Researcher: The target is a DNA ligase D 3'-phosphoesterase domain-containing protein, possibly just one domain of it.

Target sequence: MTLKEYKKKRKFKKTPEPPPSVAKKARTAMAKKIFVVQKHFARNLHYDFRLEMYGVLKSWAVPKGVPEKPGIKHLAVMVEDHPLEYANFSGVIPQGEYGAGLVEIWDKGTYEMVEATEKAYKIMMHGKILKGEYVLFNFKNDKNWLLFKTKI

Starting minibinder: SETPQEIYEEIFYALIDLAGDMIAAQQEIRDRGEETPQGDADFKDRVEGMAEFLEEAVKSPNLRPRAEAMRQKIKDALAQ

The two are predicted to dock like this:
Amino acid sequence: MTLKEYKKKRKFKKTPEPPPSVAKKARTAMAKKIFVVQKHFARNLHYDFRLEMYGVLKSWAVPKGVPEKPGIKHLAVMVEDHPLEYANFSGVIPQGEYGAGLVEIWDKGTYEMVEATEKAYKIMMHGKILKGEYVLFNFKNDKNWLLFKTKI
Amino acid sequence: SETPQEIYEEIFYALIDLAGDMIAAQQEIRDRGEETPQGDADFKDRVEGMAEFLEEAVKSPNLRPRAEAMRQKIKDALAQ
């Protein structure tokens, strides 16, 4: 997915969400990558797990929230990429708009990519809540992933 | 750090656990009469994908009994 889907789904005159930013390419020399987890009080409560990659926020909806302890494994469903500025977003998306509801930042910090394959990301999380090693594994299509914490 | 073999097995254990949880959750939805055609289709697609990856797990003696048991549970759930 791309920022085109993010832009396509939203009416920026009707939502406080940031528009896609103009013209900054992915930083090839960035020393640390950001992550954010946003709690979204939509019709169905969920968490959005977002990782900076390739100049965008790669994004997953995690209905049960990001596991905080080893031994807990949750479904993560990949959604459209978000602009980097979205990592700072909190606020109310009005009823009638795509993704209506309250958005709160639940956790935020940096991460390092430990290993990356075609189907898996192993990442080291440095958040206020999420700390330690996590795995995202794609088990079906591009959309269906497994998210869990490993041992440190 | 963990070795590649250890990480690989952890993924299969995680998939087995997730599949079990999803089957149980779908049964609760069915018991309440709340299932929808799209929700049922999404469930079946996801557990089929897990079963495909669990085919590799049966090659490991450590994982085989649990992988075979979960593949059978998925087969039974898909028949409903």

Modeller: All structures and binding changes here are computed, and none is confirmed by measurement.

Researcher: The binder's L15 rests against target F137, F139 and L146. What does L15K do?

Modeller: It is predicted to be deleterious, so the start remains the running best. The mutant cannot be placed reliably, probably because lysine brings a charge into a hydrophobic cluster.

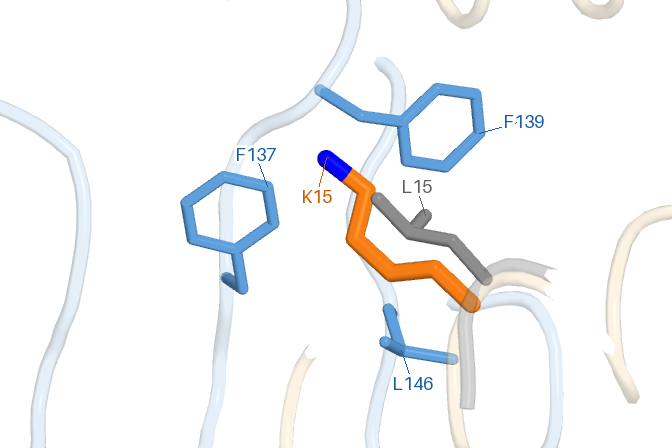
L15K laid onto the earlier pose, with the old side chain gray, the new one orange, and target F137, F139 and L146 blue. Dashes in these pictures mark polar contacts in a single prediction; the description keeps to bonds found in a majority of the models.

Researcher: On binder helix 2, F53 meets target F137 and F139. How does F53K fare?

Modeller: It is a far poorer predicted binder, with no dependable pose. A charged, flexible chain is presumably a bad substitute for a ring among other aromatic rings.

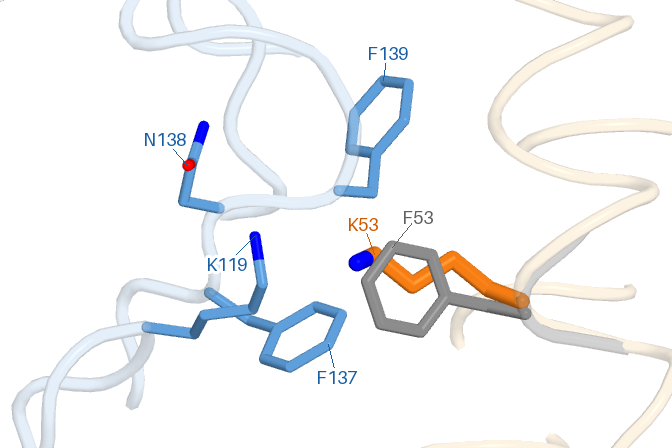
F53K laid onto the earlier pose, near target K119, F137, N138 and F139.

Researcher: And F53S, facing those same two rings?

Modeller: That is computed to be unfavorable, though less severely. Its placement is also uncertain. Both edits remove aromatic packing, and lysine's charge may add a further penalty.

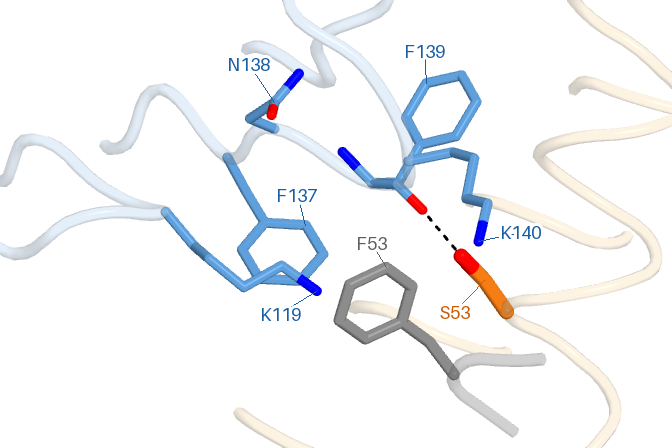
F53S with target K119, F137, N138, F139 and K140.

Researcher: E10, on binder helix 1, lies against target F148 and T150. What about E10M?

Modeller: It is predicted to be strongly beneficial and becomes the running best. Methionine touches the same residues, so the gain likely comes from offering F148 a nonpolar neighbor in place of a carboxylate that prefers water.

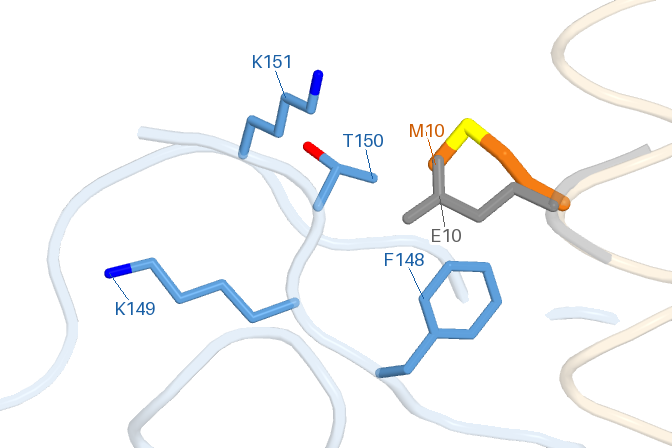
E10M with target F148, K149, T150 and K151.

Researcher: With M10 in place, binder I11 contacts target V135, F137 and F148. What happens with I11E?

Modeller: It is computed to be highly unfavorable. No convincing complex emerges, plausibly because glutamate would have to shed water among residues that cannot balance its charge.

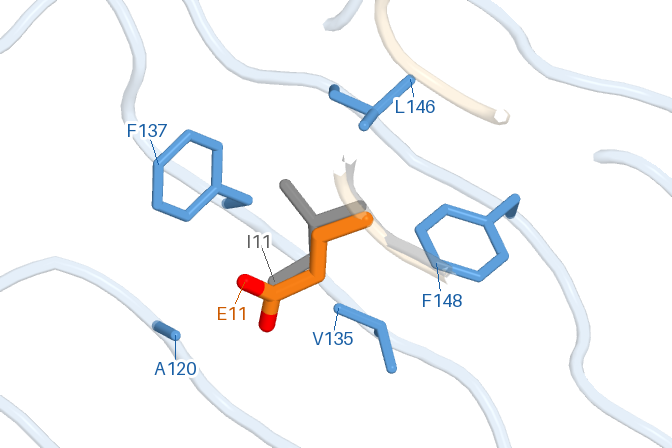
I11E laid onto the earlier pose, near target V135, F137, L146 and F148.

Researcher: Binder A14 sits against target K73, L146 and F148. How does A14R compare?

Modeller: It is a much poorer predicted binder, and its position on the target is unresolved. Arginine probably overfills a space suited to a methyl group, while bringing positive charge near K73.

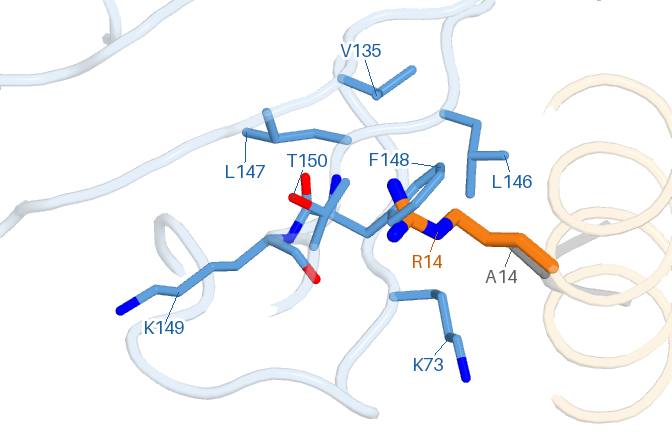
A14R laid onto the earlier pose, with target residues including K73, L146 and F148.

Researcher: R46, on binder helix 2, touches target L75, F139 and N144, and hydrogen bonds to N144. What does R46Q change?

Modeller: The edit is predicted to be deleterious. Glutamine still reaches L75 and N144 but loses the F139 contact and the hydrogen bond. Either loss could matter in this design.

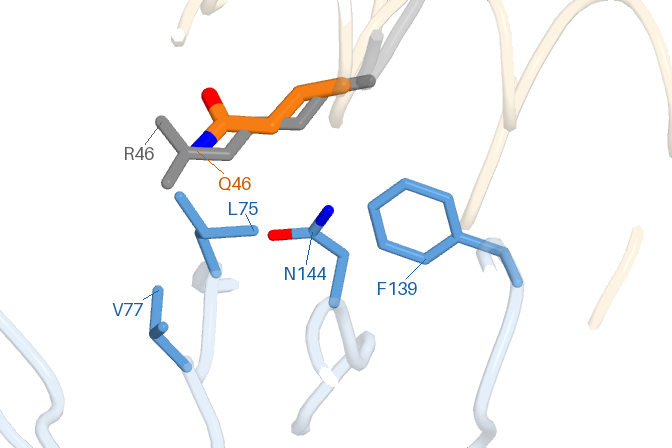
R46Q with target L75, V77, F139 and N144.

Researcher: Binder G49 only grazes target F139 and K140. What about G49F?

Modeller: It is computed to be very unfavorable, with no reliable binding arrangement. Helix 2 may pass too close to the target here to admit a ring.

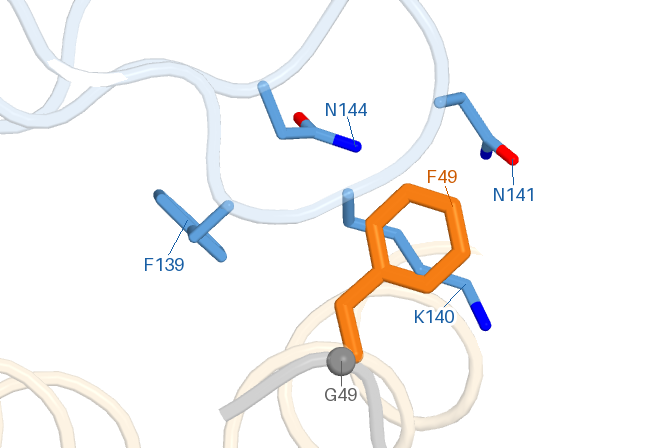
G49F laid onto the earlier pose, near target F139, K140, N141 and N144.

Researcher: Its binder neighbor M50 leans on target F139. How does M50R do?

Modeller: It is predicted to be strongly deleterious. The binder adopts a different pose, in which R50 makes no consistent target contact. The likely cause is that charged arginine cannot replace methionine's nonpolar fit against F139.

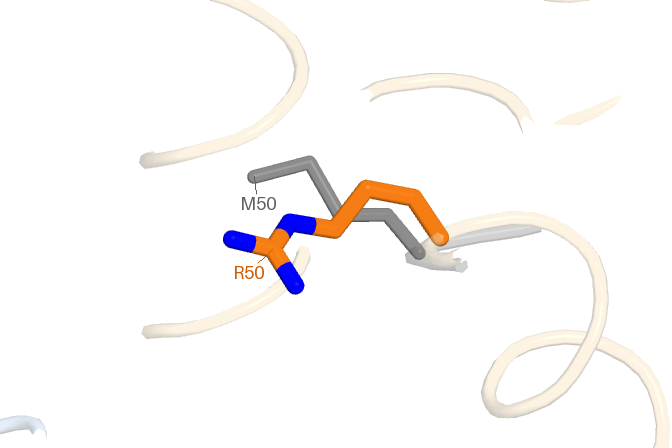
M50R, with the old binder laid onto the new pose and no target residue drawn.

Researcher: Binder R46 still contacts target L75, F139 and N144. What does R46I give?

Modeller: A far poorer predicted binder than the running best. Isoleucine's side chain cannot hydrogen bond to N144, but without a trustworthy pose the size of the loss is unexplained.

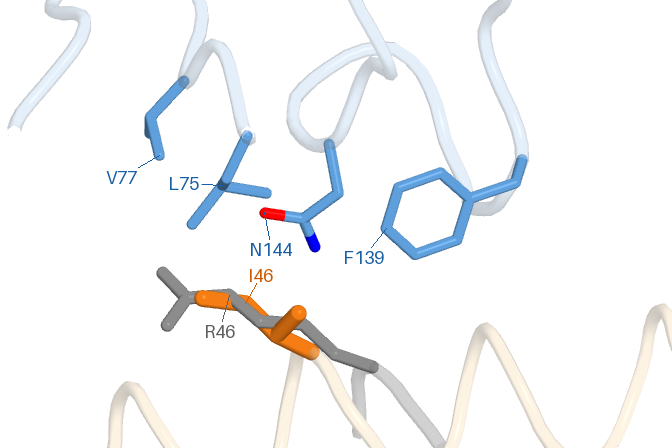
R46I with target L75, V77, F139 and N144.

Researcher: E2, in a binder loop, forms a salt bridge with target K122 but also lies near the negative target E133. How does E2Q fare?

Modeller: It is computed to be unfavorable. Glutamine makes a hydrogen bond to K122 instead. Losing the charge pair seems to cost more than relieving the repulsion from E133 returns.

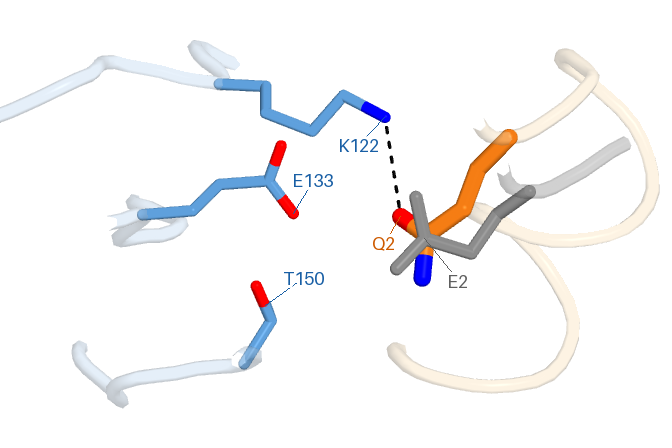
E2Q with target K122, E133 and T150.

Researcher: Back at binder G49, with its faint contact to target F139 and K140, what does G49E do?

Modeller: It is predicted to be highly deleterious. No pose is well supported, despite the possibility of pairing with K140. With both an aromatic and an acid disfavored, lack of room is the simplest inference.

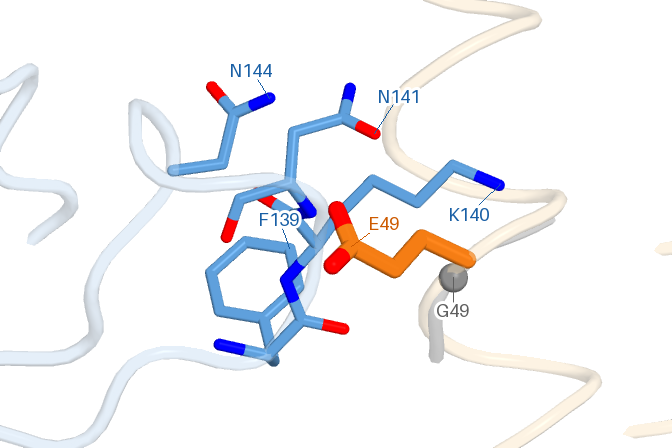
G49E laid onto the earlier pose, near target F139, K140, N141 and N144.

Researcher: A25, on binder helix 1, has no lasting contact with the target. What about A25E?

Modeller: This mutant is a better predicted binder, making E10M+A25E the running best. Glutamate forms a salt bridge with target K64, which probably helps by extending the interface to a charge that alanine cannot reach.

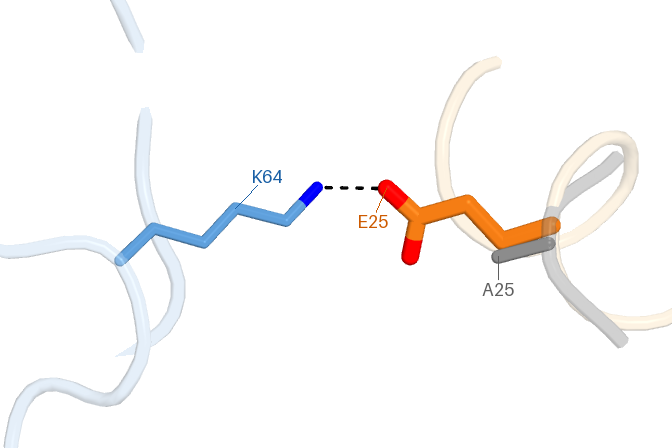
A25E with target K64.

Researcher: Binder D17 has a salt bridge with target K73. How does D17N compare?

Modeller: It is predicted to be deleterious. Asparagine stays against K73, but the salt bridge is gone. Since the two side chains are similar in size, the charge appears to be what counts.

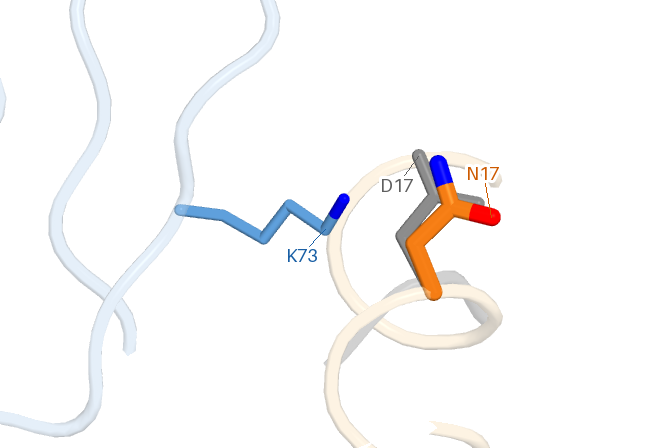
D17N with target K73.

Researcher: I7, on binder helix 1, just brushes target E115 and K122. What happens with I7F?

Modeller: It is computed to be favorable and joins the running best. The ring settles against target A120, K122 and V135, while binder I11 loses contact with target F148. The added packing presumably outweighs that loss.

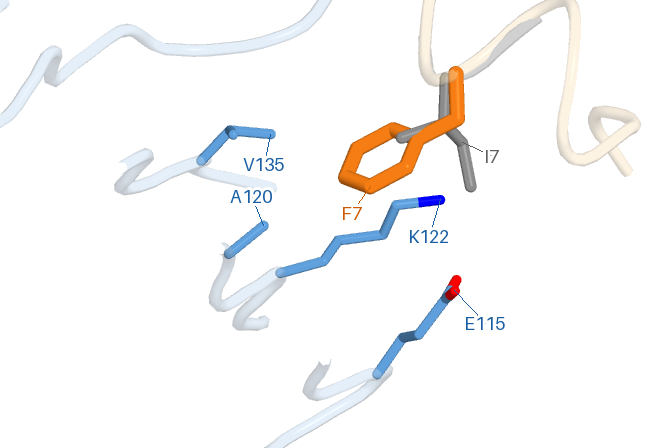
I7F with target E115, A120, K122 and V135.

Researcher: In this background, binder R46 touches target L75, F139 and N144 and keeps its hydrogen bond. What does R46I do here?

Modeller: It is predicted to be neutral, so R46 stays. Isoleucine retains L75 and F139 but loses N144, and binder D45 no longer packs against target K140. Nonpolar contact may suffice now that F7 and E25 provide support elsewhere, though neither is isolated as the reason the earlier penalty disappears.

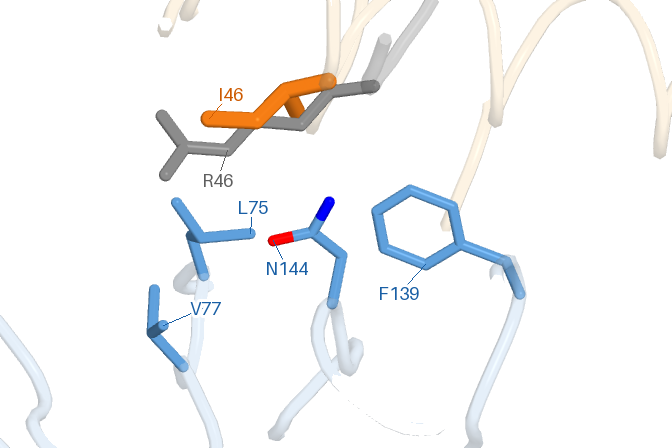
R46I in the I7F+E10M+A25E background, with target L75, V77, F139 and N144.

Researcher: Which design ranks highest overall?

Modeller: I7F+E10M+A25E is a far better predicted binder than the start, and its interface is modelled with confidence.

Its sequence is: SETPQEFYEMIFYALIDLAGDMIAEQQEIRDRGEETPQGDADFKDRVEGMAEFLEEAVKSPNLRPRAEAMRQKIKDALAQ

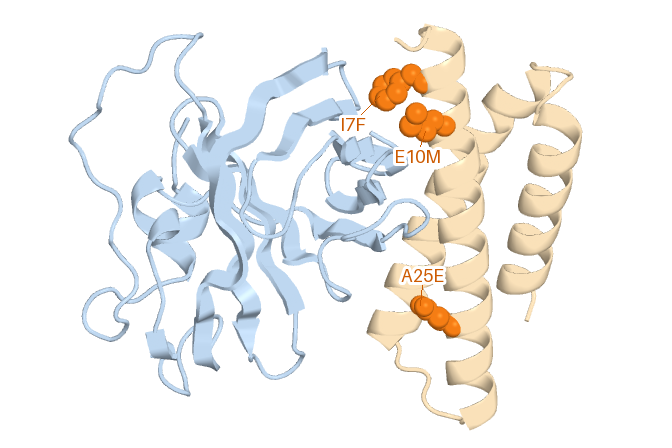
The whole final complex, with the target pale blue, the binder pale orange, and side chains that differ from the start as orange spheres.

Researcher: What does this target want from a binder?

Modeller: The predictions favor nonpolar cover for the target's strands, especially F137, F139, L146 and F148. Binder I11, L15, M50 and F53 supply it, along with L18, which is not varied. Methionine is preferred over glutamate at binder position 10, and phenylalanine over isoleucine at 7. Positions 14 and 49 appear to need small residues.

Around that core, the predictions favor acids facing target lysines: binder E2 with K122, D17 with K73, and E25 with K64. Binder D45 and E52 also pair with target K140, though no edit tests them. At binder position 46, arginine is the safest residue tried, with isoleucine tolerated in only one of two backgrounds.

For predicted binding, avoid putting charges into the hydrophobic core, trading the binder's F53 ring for a small polar group, adding bulk at A14 or G49, and neutralizing E2 or D17.